Binder design against cyclin-dependent kinase 13

A cysteine lies in the middle of a largely helical patch on this target, with leucines and isoleucines nearby and acidic side chains around the edges. The target is a eumetazoan sequence annotated as a probable cyclin-dependent kinase 13, possibly just one domain of it, and the binder is a helical minibinder of 75 residues. All structures and binding outcomes here are computed rather than measured.

Target sequence: MRGVNLLIFTHSHRRPYTNKVITLWYRPPELLLGEERYNLSVDIWSCGCILGELFVGKALFSSNQEFAQLELISRICGTPVPSVWPNIVNLPHYNVFKPKRIYPRRLRLEYNSLPESALDLLDKMLALDPSQRISASQTLDHPFISYVESTVIQNFV

Starting binder: DDDIAEIALKFLQIIKDFIKQFEDDSGHPGPDAIDDIDDLIDDFLNSGNPDRFPFIARLFIRFLRFLRNIEEQLQ

Folding the sequences together gives this model.
């Protein structure tokens, strides 16, 4: 993964705290934990947040403070720990982040009313470890995207 | 319904901000993806208030294609 991909998100995070509430809601856990060398997987997380929001009707993780944002993510996606995200121990803010609890991942239970293919894609887009998060190429091949193209977009055309 | 339209506008703004930042930093974007997104915004604004879900689906897929194109350029 190259720095060019990271520049799309990195530069959006350099600005002052104006309008950060919107970008914070779609910010992946690696950025909230201070990752400086990230890739397009940050954009996949943002797409996952939008996908969930389309079905749920509201933002999945809405906070205006970075550690509170991580807490909201943890309640649904599980607390980020080395057993599921080995490189997390190297992130600048890992040792400062003090979760209130160690939450299990309950994403599939929380959103079990979604169609299974949408839920499967959402689960893969919201993987805590960015190296295990589904890629854009894999997402475009996912059955949910095929369903959308054949059913929703075809009807629109 | 109105909630879906609000989500679409948030997503459109997020995508425009990402593409603008990419253009500013690299000097050369994926111009097809950017032009396509502006066209989608114009279509959305001109269509009135019908079912917005097909519009959001097109936007989502086009953004994924933009990301895939960047991935391929890095390989």
């Amino acid at each position: 993964m190259r720095g060019v991909n990271l520049l799309i998100f990195t530069h959006s995070h350099r600005r002052p705290y104006t309008n950060k509430v919107i970008t914070l809601w779609y910010r992946p856990p690696e950025l909230l934990l201070g990752e400086e060398r990230y890739n397009l997987s940050v954009d996949i997380w943002s797409c996952g947040c939008i996908l969930g929001e389309l079905f749920v009707g509201k933002a999945l993780f809405s906070s205006n403070q970075e550690f509170a944002q991580l807490e909201l993510i943890s309640r649904i996606c599980g607390t980020p720990v080395p057993s599921v995200w080995p490189n997390i121990v190297n992130l600048p803010h890992y040792n400062v982040f003090k979760p209130k609890r160690i939450y299990p991942r309950r994403l599939r239970l929380e959103y079990n009313s979604l169609p299974e293919s949408a839920l499967d894609l959402l689960d893969k887009m919201l993987a805590l470890d960015p190296s295990q998060r589904i890629s854009a190429s894999q997402t475009l091949d996912h059955p949910f995207i095929s369903y959308v193209e054949s059913t929703v977009i075809q009807n629109f055309v | 319904d109105d909630d879906i339209a609000e989500i679409a506008l948030k997503f459109l703004q997020i995508i425009k901000d990402f593409i603008k930042q990419f253009e500013d930093d690299s000097g050369h974007p994926g111009p097809d993806a950017i032009d396509d997104i502006d066209d989608l915004i114009d279509d959305f604004l001109n269509s009135g208030n019908p079912d917005r879900f097909p519009f959001i689906a097109r936007l989502f897929i086009r953004f994924l294609r933009f990301l895939r194109n960047i991935e391929e350029q890095l390989q």

The starting binder meets the target with its first and third helices. Helix 3 runs from target Val152, past the central Cys47, to Leu40, while helix 1 lies against target Tyr26, Ile50, Glu53 and Leu54. Each design is made from the incumbent, the best design so far, and compared with it. Its mutations, all in the binder, carry forward only if it takes the incumbent's place.

With p.Phe60Val + p.Leu74Phe, predicted binding comes out weaker than for the starting binder. Binder Phe60 occupies a hydrophobic pocket formed by target Cys47, Leu51, Met125 and Ile145, whereas binder Leu74 only grazes the target. The variant has no reliable modelled complex. Valine probably underfills the pocket, though the two mutations cannot be separated.

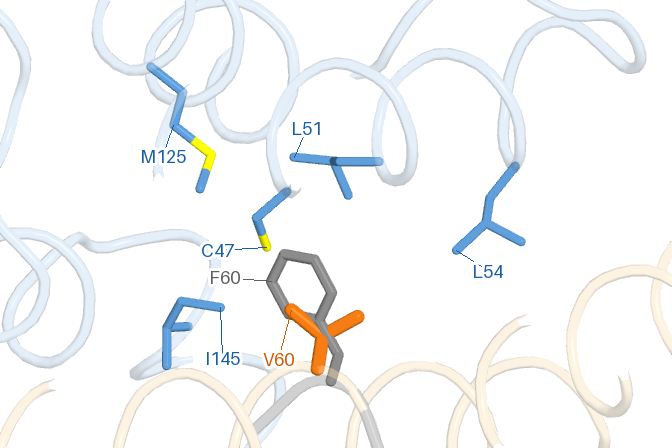
Close-up of p.Phe60Val with target Cys47, Leu51, Met125 and Ile145, showing the old side chain in gray, the new one in orange and the target's residues in blue. Throughout, dashed lines are the polar contacts of just the one model drawn; only those that persist from model to model count as bonds in the text.

For p.Lys10Arg + p.Ile56Leu + p.Ile61Ser, predicted affinity is diminished. In the incumbent, binder Lys10 brushes target Trp25 and Tyr26, binder Ile56 rests on target Leu54, and binder Ile61 covers target Ile145 and Glu149. No dependable placement emerges for the variant. Serine is the least conservative replacement and may leave that nonpolar surface uncovered.

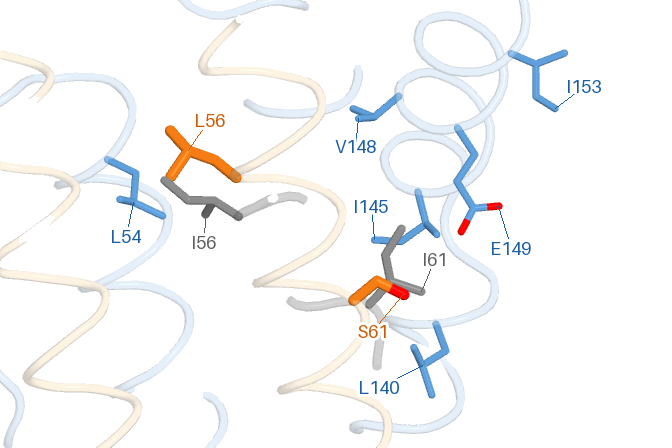
Close-up of p.Ile61Ser and p.Ile56Leu with target Leu54, Ile145 and Glu149.

Carrying p.Phe18Asn + p.Phe53Leu, the binder is expected to attach more firmly. In helix 1, Phe18 leans on target Ile8; Asn18 instead lies against target Thr10 and hydrogen-bonds to its backbone. In helix 3, Leu53 keeps the contact with target Val152, so a ring seems unnecessary there. The new hydrogen bond may account for the gain, but neither mutation is tested alone. This design becomes the incumbent.

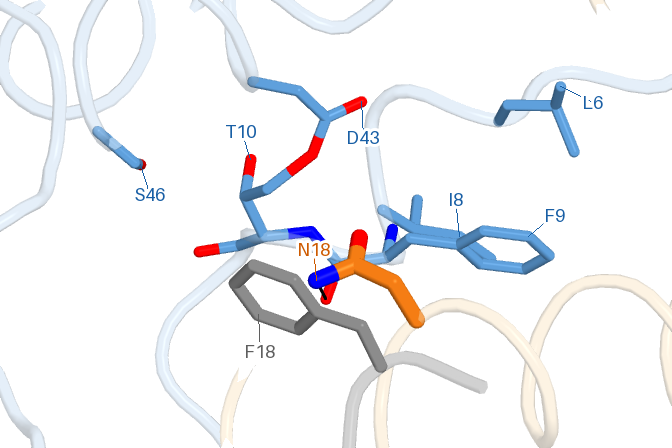
Close-up of p.Phe18Asn with target Leu6, Ile8, Phe9 and Thr10.

In the model, p.Ile19Thr + p.Leu53Tyr greatly impairs binding, and the binder finds no convincing position. Binder Ile19 has no lasting target contact, while Leu53 sits against target Val152. Since phenylalanine also fits there, tyrosine's hydroxyl is a likelier problem than its ring. Threonine could equally be weakening the binder's own helix 1.

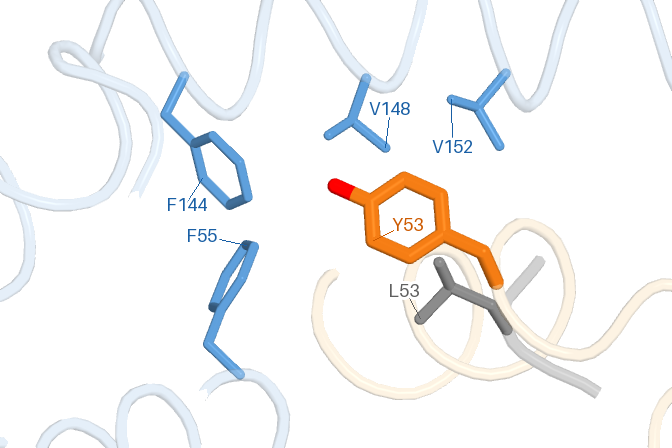
Close-up of p.Leu53Tyr with target Phe144, Val148 and Val152.

With p.Gln13Val + p.Arg58Pro + p.Ile70Val, computed binding is weaker than the incumbent's. Binder position 13 stays clear of the target, and Val70 keeps target Leu40 while adding Val4. Binder Pro58 still meets target Ile153 and reaches Phe156, but loses arginine's hydrogen bond to the Gln154 backbone. The binder shifts and picks up contacts elsewhere, so the cost may come from proline straining helix 3.

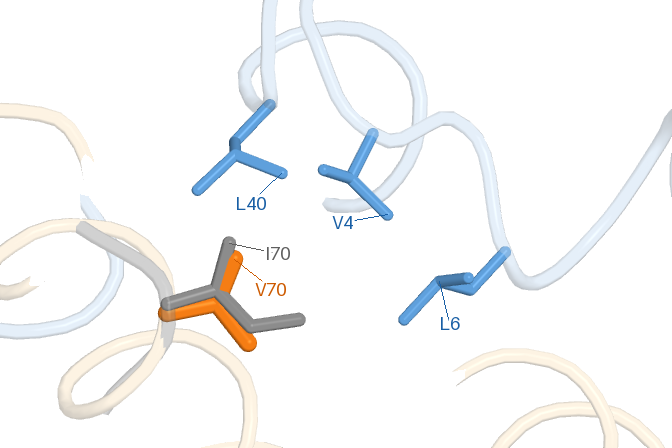
Close-up of p.Ile70Val with target Val4, Leu6 and Leu40.

For p.Phe22Leu + p.Glu23Asp + p.Glu71Leu, predicted affinity falls sharply, and the complex cannot be modelled with confidence. Binder Phe22 touches target Val4, and Glu23 has no steady partner. Binder Glu71 lies against target Leu40 and hydrogen-bonds to Ser137 and the Ala136 backbone. Leucine's side chain cannot make such bonds, which may explain the drop.

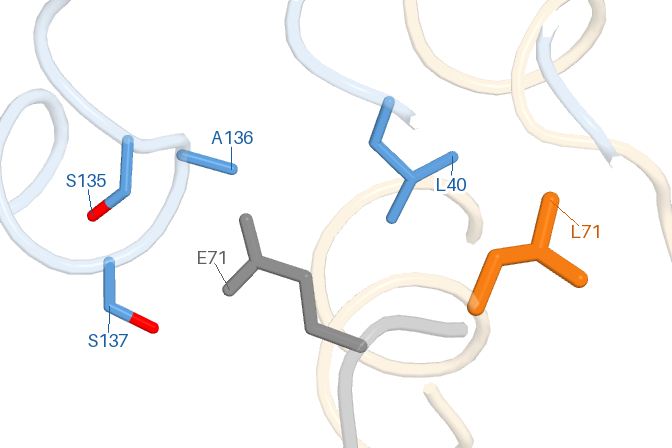
Close-up of p.Glu71Leu, laid onto the earlier design's pose, with target Leu40, Ala136 and Ser137.

Carrying p.Lys10Arg + p.Asp17Glu + p.Phe22Ile, the binder is predicted to attach about as firmly as the incumbent. Binder Lys10 by now touches target Ile22 and forms a salt bridge with Glu53; arginine keeps the bridge and hydrogen-bonds to target Tyr26. Binder position 17 remains out of contact, and binder Ile22 gives up target Val4. As the binder shifts, its Glu71 loses the bond to target Ser137. Gains and losses may cancel, and the incumbent stays.

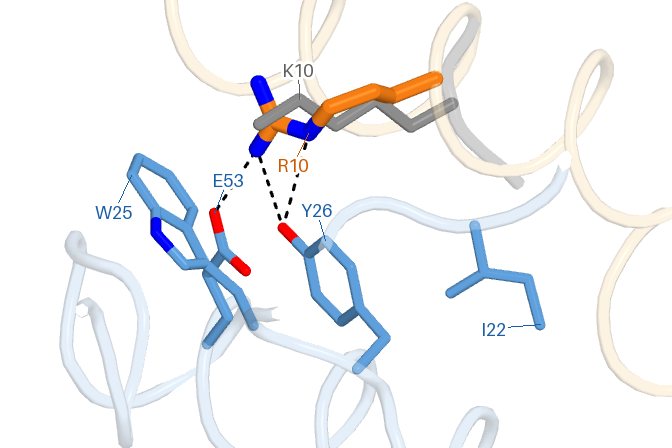
Close-up of p.Lys10Arg with target Ile22, Trp25, Tyr26 and Glu53.

By prediction, p.Ile7Leu + p.Arg68Lys + p.Glu71Asp impairs binding, leaving no trustworthy complex. Each replacement is conservative, but each affects an interface residue: binder Ile7 meets target Glu53 and Leu54, Arg68 meets target Ser137 and Leu140, and Glu71 bonds to target Ala136 and Ser137. Shape and reach may matter as much as chemical class, with aspartate perhaps too short.

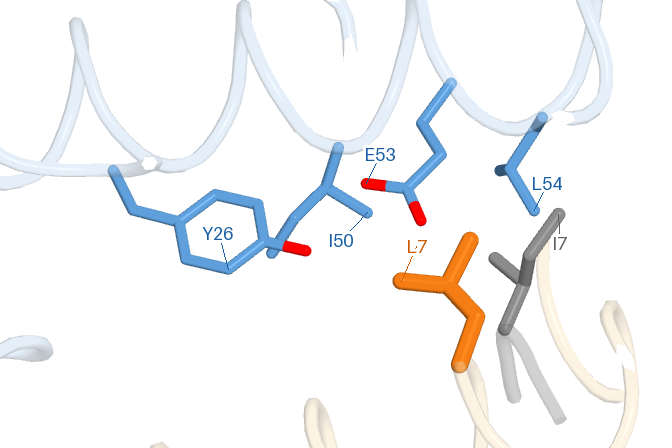
Close-up of p.Ile7Leu with target Tyr26, Ile50, Glu53 and Leu54.

With p.Phe22Ile + p.Arg58Lys + p.Phe60Trp, predicted binding comes out stronger, and this design becomes the incumbent. Binder Trp60 keeps target Cys47, Leu51 and Ile145, adds Ile50 and Met125, and hydrogen-bonds to the Cys47 backbone. The larger indole, with its NH donor, plausibly suits the pocket better, although it is not tested alone. The other changes shed contacts: binder Ile22 leaves target Val4, and Lys58 retains target Ile153 without the Gln154 bond. The binder shifts, and its Glu71 again lets go of target Ser137.

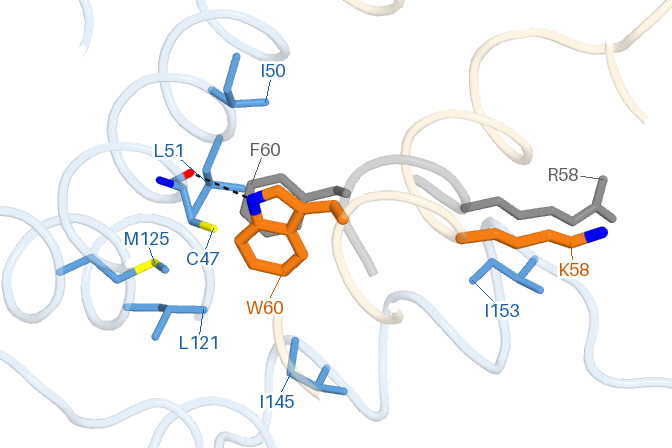
Close-up of p.Phe60Trp and p.Arg58Lys with target Cys47, Ile50, Leu51, Met125, Ile145 and Ile153.

For p.Lys10Val + p.Lys58Arg + p.Phe63Leu, computed affinity is lower than the incumbent's. Binder Val10 cannot form the salt bridge with target Glu53, while Arg58 meets target Ile153 just as lysine does. Binder Leu63 keeps target Cys47 but trades Asp43 for Leu6, and binder Trp60 loses its packing against that cysteine. New contacts with target Phe156 apparently do not make up for the missing bridge and looser centre.

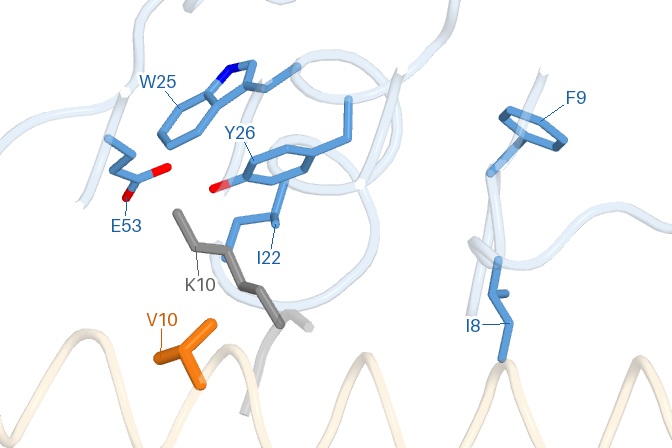
Close-up of p.Lys10Val with target Ile22, Trp25, Tyr26 and Glu53.

Carrying p.Asp25Leu + p.Arg65Ser + p.Leu67Met, the binder is expected to attach far less firmly, and its placement is uncertain. Binder Asp25 has no steady contact in the incumbent, and Leu67 rests against target Asp43. Binder Arg65 both covers target Leu140 and forms a salt bridge with Glu149. Serine has neither the length nor the charge for this, making it the leading suspect.

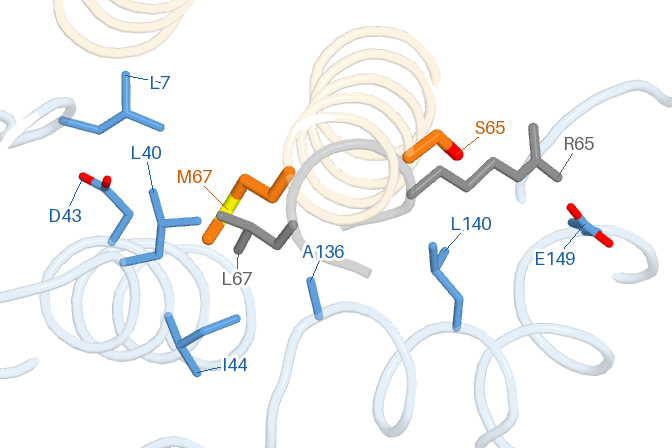
Close-up of p.Leu67Met and p.Arg65Ser with target Asp43, Leu140 and Glu149.

In the calculation, p.Asp38Lys + p.Leu45Phe + p.Leu67Glu weakens binding. In helix 2, Lys38 stays away from the target, while Phe45 gains a contact with target Ile8 as the binder shifts. Binder Glu67 lies against target Asp43, as leucine does, but brings a negative charge close to it. Repulsion between the carboxylates is the simplest explanation.

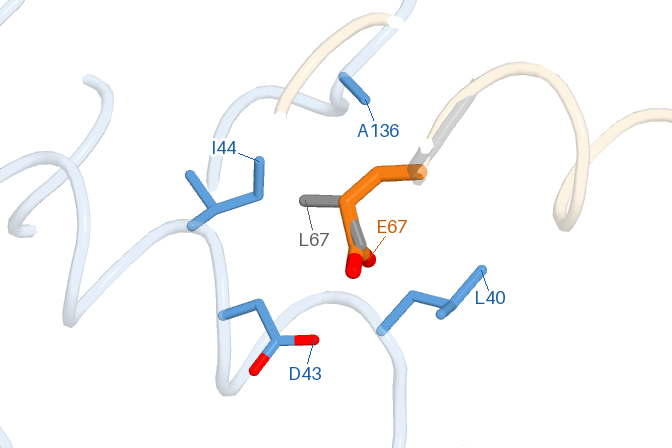
Close-up of p.Leu67Glu with target Leu40, Asp43 and Ile44.

With p.Lys10Leu + p.Gln13Leu + p.Leu53Lys, modelled binding comes out weaker. Binder Leu10 loses the bridge to target Glu53 and only skims target Ile22, and position 13 remains out of contact. In the shifted complex, binder Lys53 leaves target Val152 to hydrogen-bond with the Leu54 backbone. That bond seems a poor exchange for a salt bridge and a hydrophobic contact.

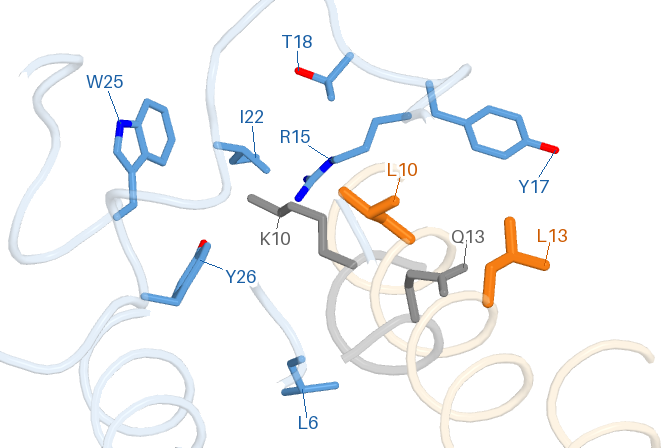
Close-up of p.Lys10Leu and p.Gln13Leu with target Ile22, Trp25 and Tyr26.

For p.Arg65Gln + p.Glu71Asn, predicted affinity is greatly diminished. Binder Gln65 still covers target Leu140 but has no charge to pair with Glu149. The shorter Asn71 keeps target Leu40 but loses Ala136 and its backbone hydrogen bond, and the binder shifts. Since some packing survives at both positions, the polar links probably matter, though their separate shares are unknown.

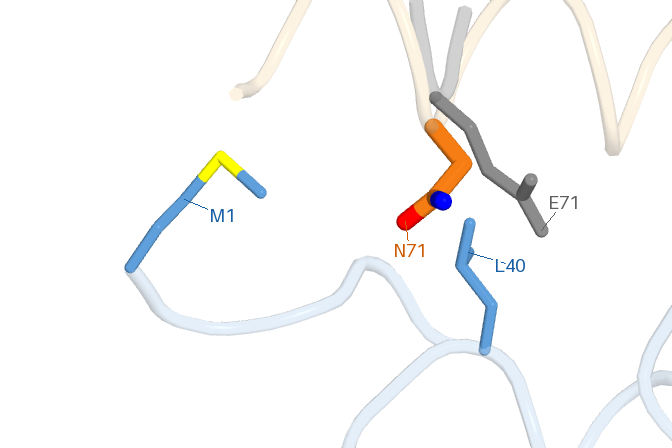
Close-up of p.Glu71Asn, with the old binder laid onto the new pose, showing target Met1 and Leu40.

Carrying p.Leu64Glu + p.Ile70Leu, the binder is predicted to hold much less firmly, with no credible complex. Binder Leu64 nestles among target Cys47, Thr139 and Leu140, and Ile70 meets target Leu40. Leucine at 70 preserves the chemistry, whereas glutamate at 64 would bury a charge in largely nonpolar surroundings, probably the greater cost.

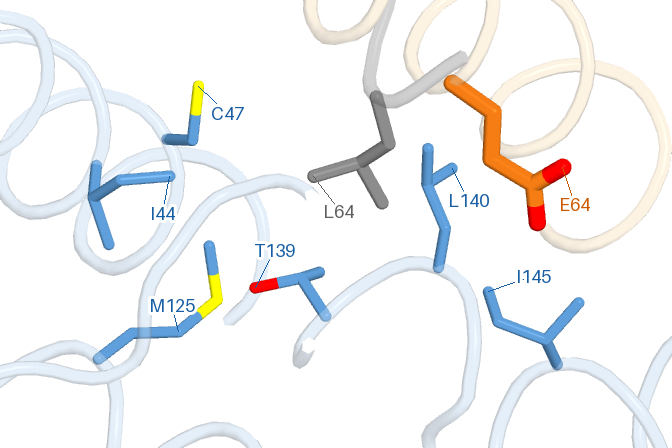
Close-up of p.Leu64Glu with target Cys47, Thr139, Leu140 and Ile145.

According to the prediction, p.Lys10Pro + p.Pro54Ile impairs binding. Binder Pro10 loses both target Ile22 and the Glu53 bridge, and may distort helix 1. Binder Ile54 sits closer against target Val152 than proline does, but the binder shifts, and its Leu53 and Ala57 lose target Val152 and Ile153. Gains elsewhere, including a restored bond from binder Glu71 to target Ser137, do not appear to compensate.

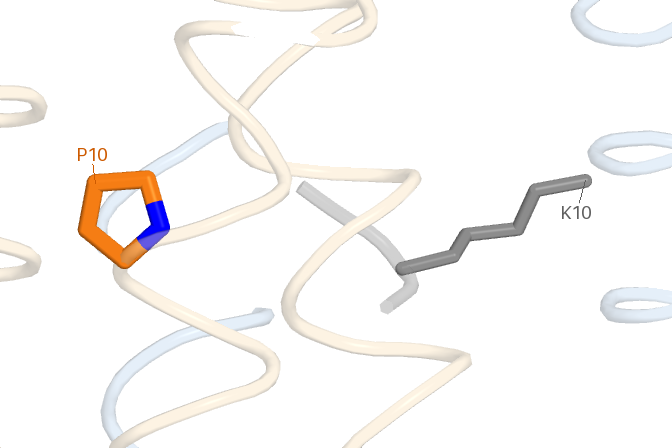
Close-up of p.Lys10Pro, with the old binder laid onto the new pose and no target residue near enough to be drawn.

With p.Gln21Gly + p.Asp25Met + p.Ile34Trp, predicted binding comes out far stronger, and this design becomes the incumbent. Binder Met25 reaches target Asn39 and Leu40, where aspartate has no steady contact. The binder shifts, bringing its Ile22 onto target Asp43 and easing its Glu71 off target Ala136. Methionine's long, flexible, nonpolar side chain plausibly extends the interface; the earlier leucine here came with the loss of Arg65, so is no fair comparison. Binder Gly21 and Trp34 make no lasting target contact but may contribute through the fold.

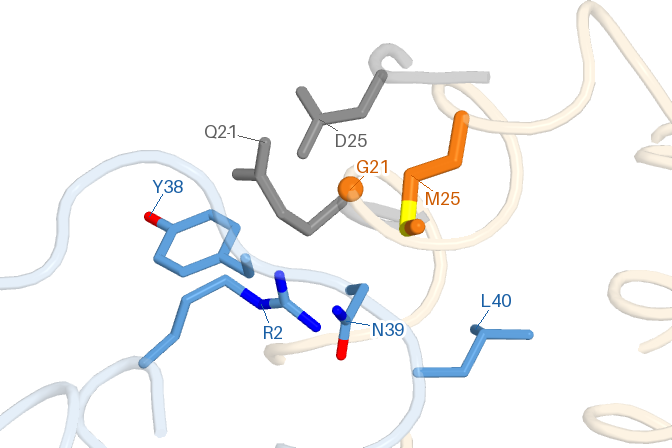
Close-up of p.Asp25Met and p.Gln21Gly with target Tyr38, Asn39 and Leu40.

For p.Gln13Ile + p.Leu64Ala, computed affinity drops steeply, and no reliable binding mode remains. Binder Gln13 has no steady target contact, while Leu64 lies against target Thr139 and Leu140. Alanine would leave a gap there. Taken with the glutamate result, this suggests that position 64 needs both bulk and nonpolar character.

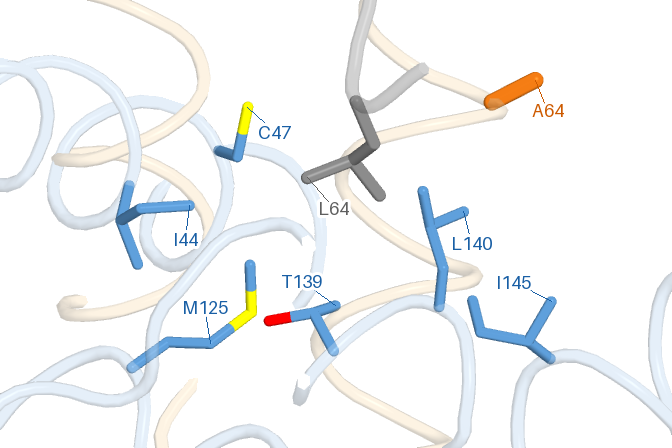
Close-up of p.Leu64Ala, laid onto the earlier design's pose, with target Cys47, Thr139, Leu140 and Ile145.

The best design overall carries p.Phe18Asn + p.Gln21Gly + p.Phe22Ile + p.Asp25Met + p.Ile34Trp + p.Phe53Leu + p.Arg58Lys + p.Phe60Trp. It is predicted to bind far better than the starting binder, and its interface is modelled with confidence, although the early bond from binder Asn18 is no longer among its contacts.

Final binder: DDDIAEIALKFLQIIKDNIKGIEDMSGHPGPDAWDDIDDLIDDFLNSGNPDRLPFIAKLWIRFLRFLRNIEEQLQ

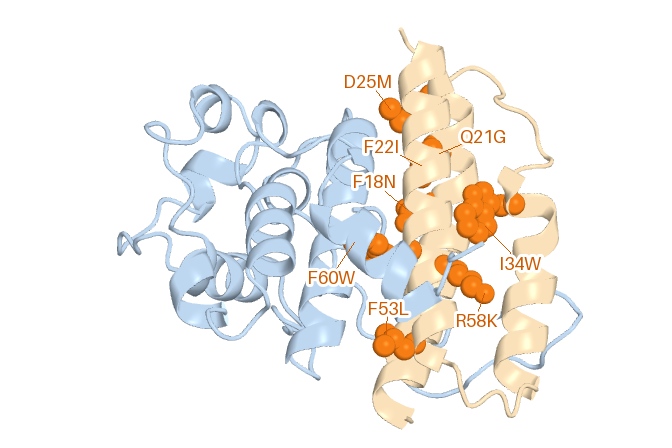
The whole final complex, with the target in pale blue, the binder in pale orange and the side chains that differ from the start as orange spheres.

The predictions favor a hydrophobic centre on helix 3: tryptophan at binder position 60, filling the target's pocket and bonding to the Cys47 backbone, with Phe63 and Leu64 beside it. Nonpolar residues extend the interface, with binder Ile7 against target Leu54, Leu53 against target Val152, and Met25 and Ile70 against target Leu40. Around these, the predictions favor lysine or arginine at binder position 10 for target Glu53, arginine at 65 for target Glu149, and glutamate at 71 within reach of target Ala136 and Ser137. They argue against small side chains at binder positions 60, 61 and 64, acids at 64 or 67, tyrosine or lysine at 53, prolines at 10 or 58, and the loss of either salt bridge. Every design changes several residues at once, so each of these preferences is an inference, best supported where different substitutions agree, as at binder positions 10, 64, 65 and 71.